# A nanobody against bacterial N-acetylglutamate synthase

Target, N-acetylglutamate synthase (possibly a single domain): MNYNNRIFRGRTNSENGEVGGQTRFHYRQNDDRVWATYSGGEVVSGHLQGKVHADGSLEFVYHHENVDGELMAGRCVSTPSQDSAGTLVLKENWQWFTGDRTSGRSEVEEITDDS

Starting nanobody: QVQLVESGGGLVQAGGSLRLSCAASGLTFIIIFMGWFRQAPGKEREFVAAIFLNGTILYADSVKGRFTISRDNSKNTQYLQMNSLKPEDTAVYYCAAIASGLNTDDPLQEYWGQGTQVTVSS

Structure prediction before any mutation:
Amino acid sequence: MNYNNRIFRGRTNSENGEVGGQTRFHYRQNDDRVWATYSGGEVVSGHLQGKVHADGSLEFVYHHENVDGELMAGRCVSTPSQDSAGTLVLKENWQWFTGDRTSGRSEVEEITDDS
Amino acid sequence: QVQLVESGGGLVQAGGSLRLSCAASGLTFIIIFMGWFRQAPGKEREFVAAIFLNGTILYADSVKGRFTISRDNSKNTQYLQMNSLKPEDTAVYYCAAIASGLNTDDPLQEYWGQGTQVTVSS
Repeated sequence: MNYNNRIFRGRTNSENGEVGGQTRFHYRQNDDRVWATYSGGEVVSGHLQGKVHADGSLEFVYHHENVDGELMAGRCVSTPSQDSAGTLVLKENWQWFTGDRTSGRSEVEEITDDS
Repeated sequence: QVQLVESGGGLVQAGGSLRLSCAASGLTFIIIFMGWFRQAPGKEREFVAAIFLNGTILYADSVKGRFTISRDNSKNTQYLQMNSLKPEDTAVYYCAAIASGLNTDDPLQEYWGQGTQVTVSS
């Protein structure tokens, strides 16, 4: 799986998460190294970095500033799947390093750049 | 595997300073994240400060302006300079890292030091 120059948006998230439908992710990749910037909704500015595995799964750490000015950070395991329309969806299991250190689940979906 | 060894803890009066060190060692690995957490008696472990692979530095709000994290690349060592210490800073301070081997399918794993006690008397 190659994530380079692919764009995702938030689809669903646990109640304790900050990524939502207004959050956009711009992925880059070189070999097995992946990174992205993200922003929108509750997120002012974010960055993630990690690895892509041979099966297309991702492991990364992330950090962002939220709209309340708080700096948030955590880690995530991301698994690619397709929905019934054939859209690439990343199923994410994440955990905060910061705050109350809770965990959650989210989904982000690939979009074409039409914003 | 990665090993993390903390040092530099101790007893200090309020307003004082301490410098913590965390040395990372082990076989071939890439560190994606390295930072500090602390745990006071009866409390949950909380984030303090970290340096990410891209060079970004984060601090918990409670320590901003008082603590400074830095890195000595030649020694694989991170430092936490703690100034203007308060009794509320009393805790065991843990170094933590997220790292993996160099192979594509090597997973990211969490590594923790044994902790160093910091006690700030009023």

The site is mostly β-strand. Target V61, L71 and loop residue F97 offer a nonpolar surface, with H47 and H63 facing the nanobody's CDR2 loop. CDR3 hydrogen-bonds along target K51, H53, A54 and E59.

Every structure and outcome here is a computer prediction, not a measurement. Each design mutates the nanobody and is compared with the incumbent, the best design so far. Numbering is sequential along each chain, not by an antibody scheme.

## 1. D106I and P107L

With D106I and P107L in CDR3, the design ranks far lower than the start. L107 gains packing on target H53, but position 106 loses its backbone hydrogen bond to target K51. Framework contacts also disappear, suggesting that the disturbance spreads beyond the loop.

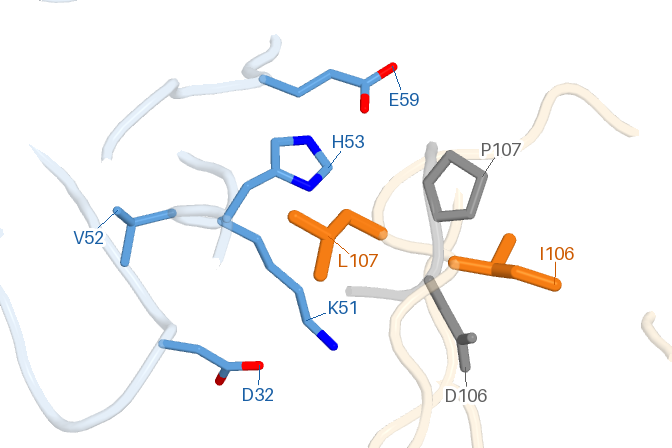
D106I and P107L beside target K51, H53 and E59, with old side chains gray, new ones orange and target residues blue. In every panel, a dashed line is a polar contact in that particular model; the text follows the consensus of the predictions, so the two can differ.

## 2. S100M and D105N

The CDR3 mutations S100M and D105N are predicted to boost binding, and both are kept. Where serine only grazes target K51, methionine lies against R33, G50 and K51. N105 preserves the hydrogen bond to the target's A54 backbone. The added packing is a plausible cause, though neither mutation is tested alone.

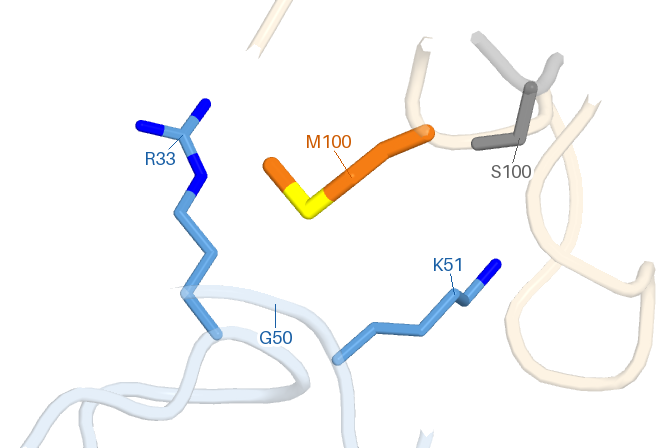
S100M with target R33, G50 and K51.

## 3. D106E and L108N

D106E with L108N scores below the incumbent. In CDR3, E106 keeps the backbone bond to target K51. N108 adds a hydrogen bond to the target's E59 backbone but gives up leucine's packing on K51 and F60, apparently a poor exchange.

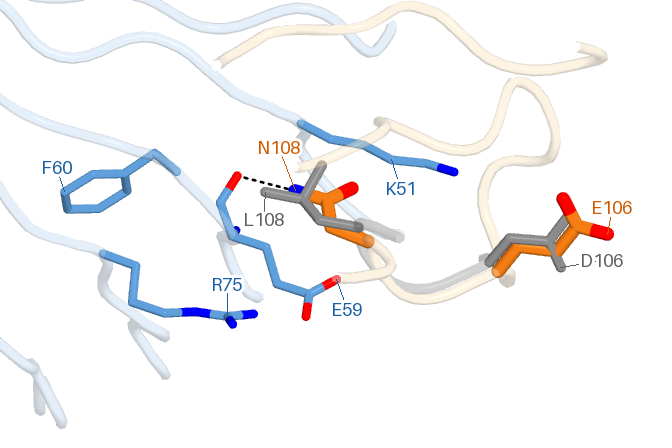
D106E and L108N near target K51, E59 and F60.

## 4. F33M and T56L

F33M in CDR1 and T56L in CDR2 are predicted to destabilize the complex. They still meet target F97 and H63, respectively, although binder L58 loses contact with H63. Flexible methionine may suit F97 less well than an aromatic ring does.

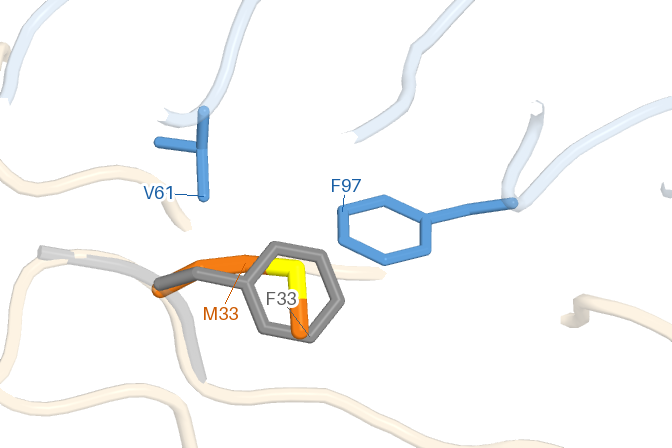
F33M beside target V61 and F97.

## 5. I30P and F52W

Combining I30P and F52W ranks far lower. Proline in CDR1 nearly loses touch with target R33, while tryptophan retains target V61, H63 and A73. Its neighbors L53 and N54 stop packing on target Q49 and H47, so the larger ring may displace CDR2.

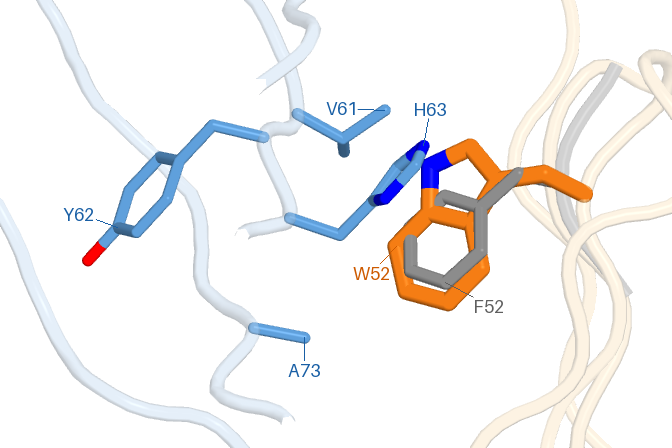
F52W against target V61, H63 and A73.

## 6. L58H and N105L

L58H and N105L are predicted to diminish binding sharply. In CDR2, H58 keeps leucine's contacts with target H63 and L71 and adds a hydrogen bond to H63. Nonpolar L105 cannot reproduce asparagine's bond to the target's A54 backbone, a loss that may loosen CDR3.

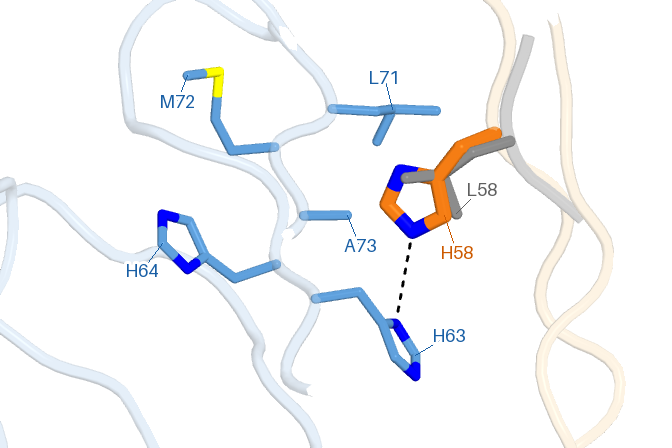
L58H near target H63 and L71.

## 7. L58R and N105Y

The design carrying L58R and N105Y scores far below the incumbent. R58 also hydrogen-bonds to target H63. Y105 spreads over target D32, V52, H53 and A54, but the A54 hydrogen bond goes, as does binder T104's hold on H53. The new contacts seem not to compensate.

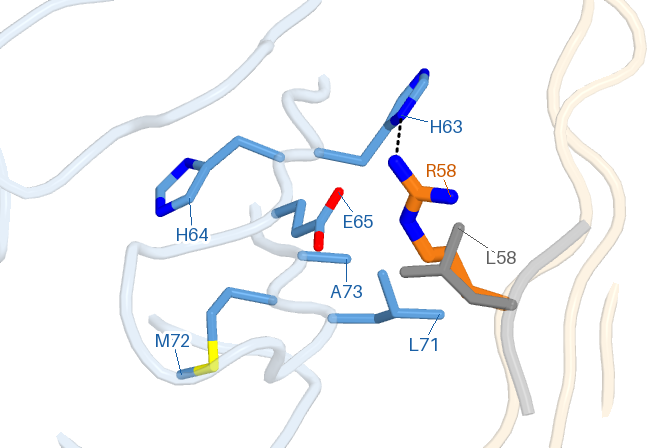
L58R with target H63, E65 and L71.

## 8. F33Q and N54K

F33Q together with N54K ranks far lower, and the nanobody cannot be placed reliably. In the incumbent, F33 rests on target F97 and N54 hydrogen-bonds to target H47 and H63. Removing the ring and bringing a positive charge near the histidines could each be costly.

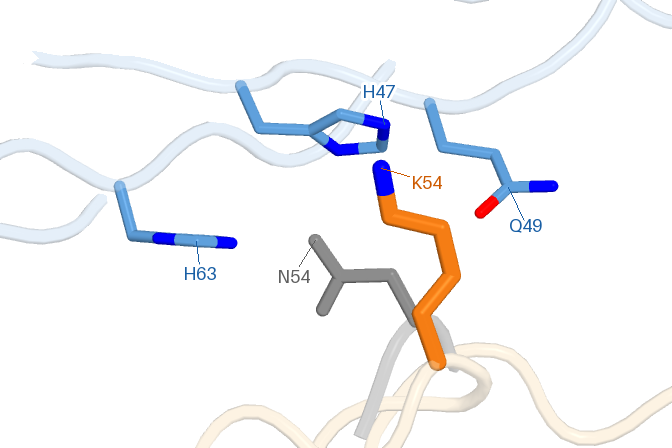
N54K overlaid on the incumbent's pose, near target H47, Q49 and H63.

## 9. F33L and T56M

F33L and T56M are predicted to diminish binding. Each keeps its target partner, F97 and H63 respectively, while binder M100 slips off target G50. The contacts offer little explanation.

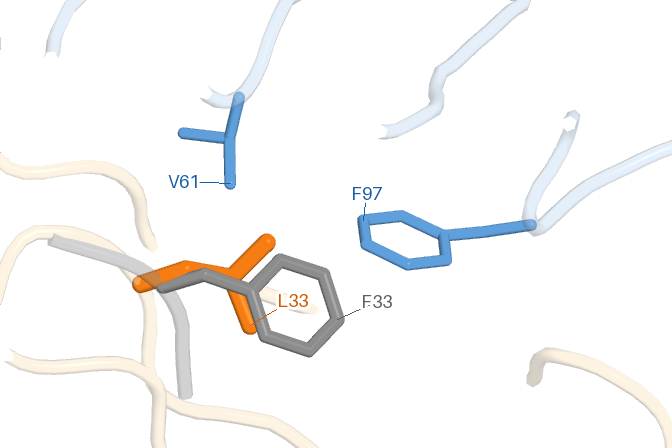
F33L beside target V61 and F97.

## 10. I32S and I98S

With I32S in CDR1 and I98S in CDR3, the design scores far below the incumbent and has no trustworthy placement. Both isoleucines cover target V61, and I98 also reaches target R75 and F97. Small, polar serines probably leave this surface poorly covered.

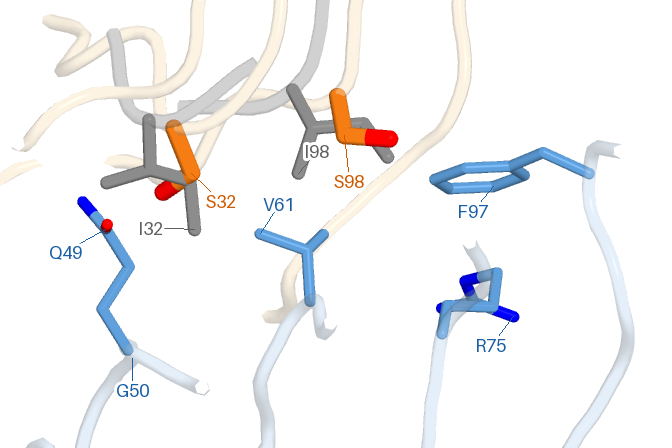
I32S and I98S around target V61, R75 and F97.

## 11. N105L and L108M

N105L and L108M are predicted to destabilize the complex greatly. Leucine again forfeits the bond to target A54. M108 holds target K51 and E59 but misses F60, so CDR3 may be weakened at both positions.

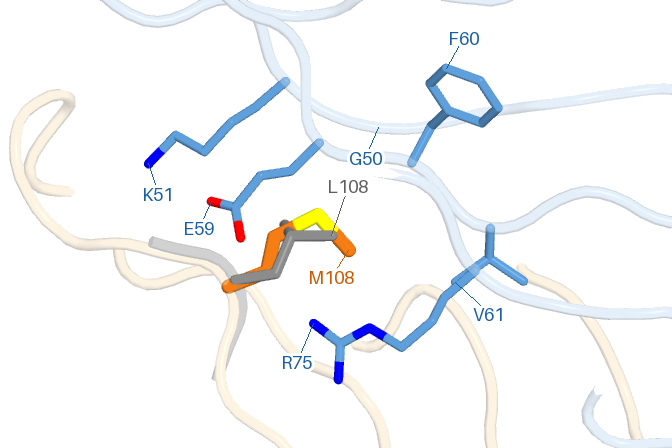
L108M with target K51, E59 and F60.

## 12. L58Q and D106E

The pairing of L58Q and D106E ranks far lower. Q58 adds a hydrogen bond to target H63, but E106 here loses the backbone bond to target K51. Framework contacts with target F97 and R101 also lapse. Stripping water from glutamine may cost more than its new bond returns.

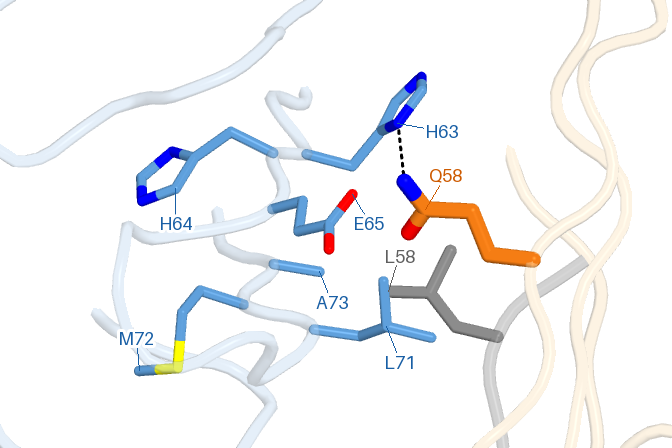
L58Q near target H63 and L71.

## 13. I32V and F52Y

I32V and F52Y are predicted to diminish binding severely, leaving the nanobody's position uncertain. Both original side chains touch target V61, and F52 also meets target H63 and A73. Sensitivity to such modest changes suggests a close fit here.

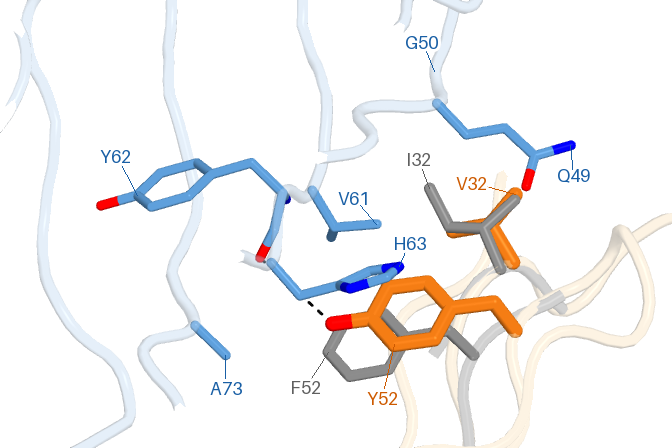
I32V and F52Y around target V61, H63 and A73.

## 14. N54K and L58Y

N54K with L58Y scores far below the incumbent. Lysine still touches target H47 but loses asparagine's hydrogen bonds to H47 and H63. Tyrosine bonds to target H63 and reaches A73, apparently without making up the difference.

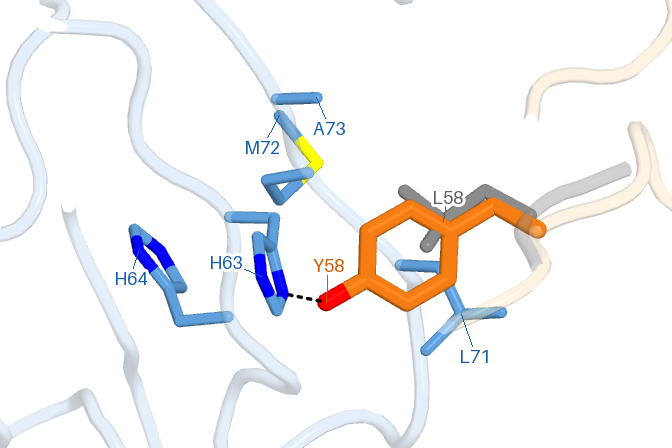
L58Y beside target H63, L71 and A73.

## 15. F33D and N105Y

Carrying F33D and N105Y, the design ranks far lower and yields no dependable model of the complex. Aspartate puts a charge where a ring meets target F97, and tyrosine replaces the amide bonded to target A54. Either could be responsible.

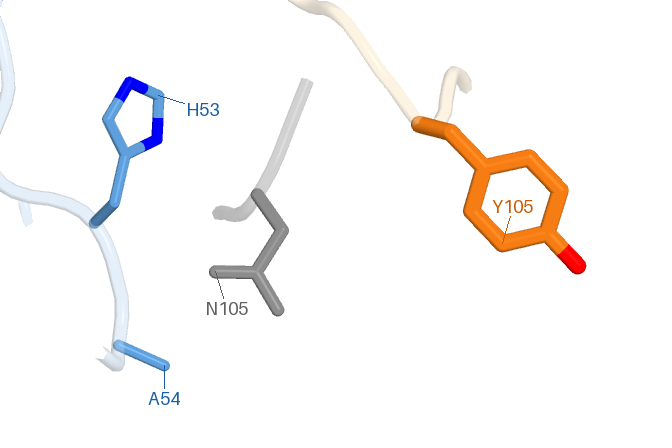
N105Y overlaid on the incumbent's pose, beside target H53 and A54.

## 16. N54D and L58I

N54D and L58I are predicted to stabilize the complex, and this design becomes the incumbent. D54 keeps the hydrogen bonds to target H47 and H63, and I58 keeps the packing on target H63 and L71. No new partner explains the gain. A carboxylate may suit the histidines better, or isoleucine may fit more snugly.

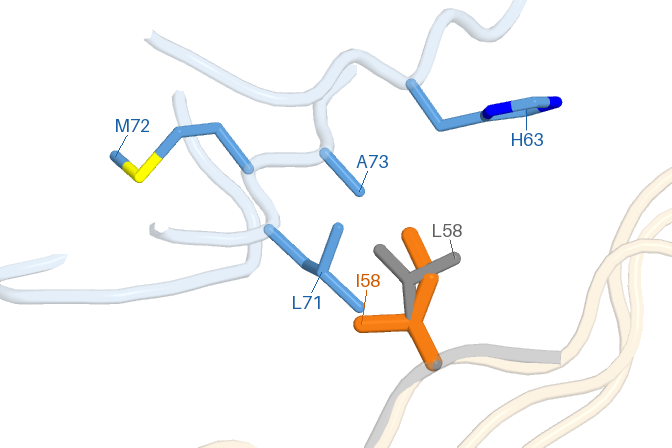
L58I near target H63 and L71.

## 17. N103G and D106E

N103G with D106E ranks about level with the incumbent, which stays. Both positions still bond to target K51 through their backbones, which may explain why the side chains can change here. Binder L108 loses its packing on K51.

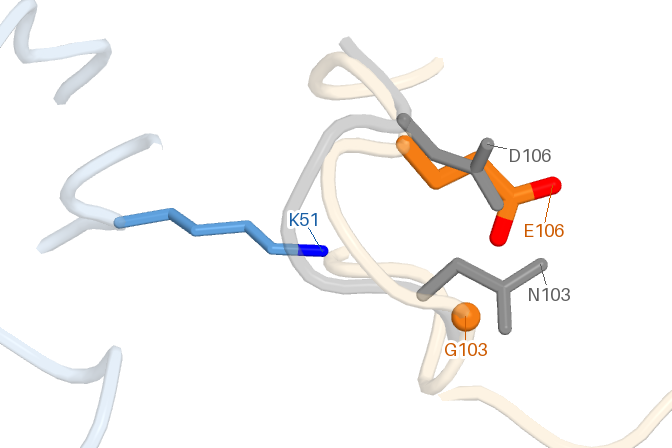
N103G and D106E with target K51.

## 18. I32M and D106N

I32M and D106N are predicted to destabilize the complex substantially. M32 meets target Q49 instead of V61, while N106 keeps the backbone bond to target K51. Uncovering V61 is a likely cost, alongside lost CDR3 packing on target G50 and F60.

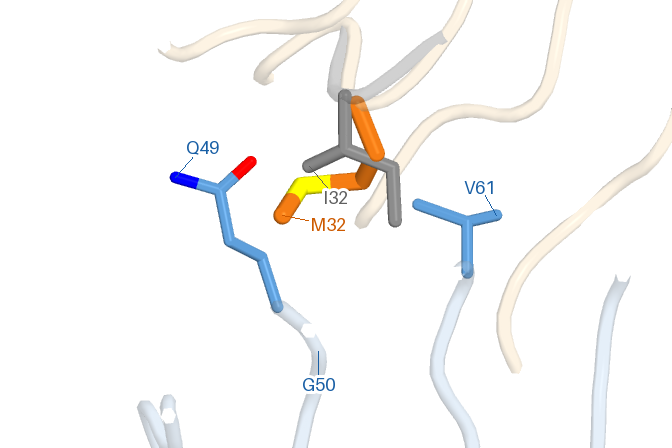
I32M beside target Q49 and V61.

## 19. G101Y and N105D

With G101Y and N105D, the design scores above the incumbent and replaces it. Y101 makes a backbone hydrogen bond to target K51, which glycine only brushes. D105, the starting residue restored, keeps the bond to target A54 and adds side-chain and backbone bonds to H53. Binder residues 102 to 104 also find new contacts, suggesting that the pair reseats CDR3.

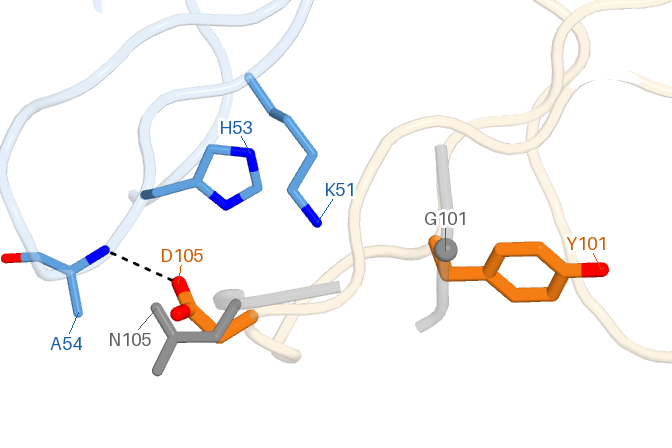
G101Y and N105D with target K51, H53 and A54.

## What the target wants

Design 19 is the best overall and ranks far higher than the start, with a confidently predicted interface. Its net mutations are N54D, L58I, S100M and G101Y.

Final nanobody: QVQLVESGGGLVQAGGSLRLSCAASGLTFIIIFMGWFRQAPGKEREFVAAIFLDGTIIYADSVKGRFTISRDNSKNTQYLQMNSLKPEDTAVYYCAAIAMYLNTDDPLQEYWGQGTQVTVSS

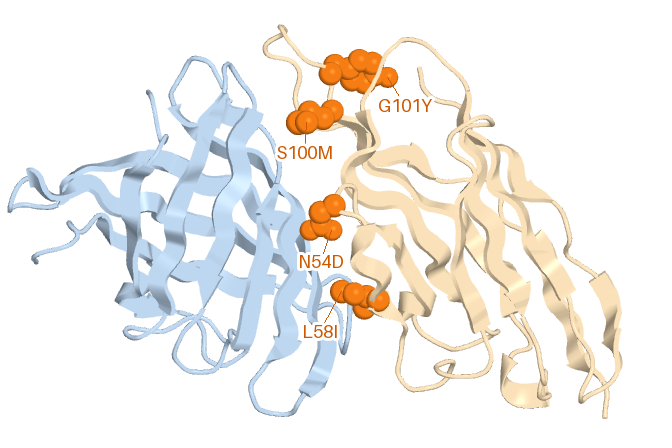
The final complex, with the target pale blue, the nanobody pale orange and side chains that differ from the start as orange spheres.

The predictions favor a closely fitted nonpolar core: binder I32, F52 and I98 over target V61, and F33, F37 and F47 around target F97. In CDR2 they favor a short hydrogen-bond acceptor at 54, facing target H47 and H63, and a branched aliphatic residue at 58.

In CDR3, they favor methionine at 100 and leucine at 108 for packing, with aspartate or asparagine at 105 to reach the target's A54 backbone. Binder Y101, T104 and D106 hold target K51 through their backbones, and E110 forms a salt bridge with target R75.

Because the mutations come in pairs, these preferences are inferences. The predictions argue against reshaping the core, placing lysine at 54, or putting leucine or tyrosine at 105. They also discourage trading aliphatic character at 58 for a hydrogen bond: every design that gains one there ranks far lower.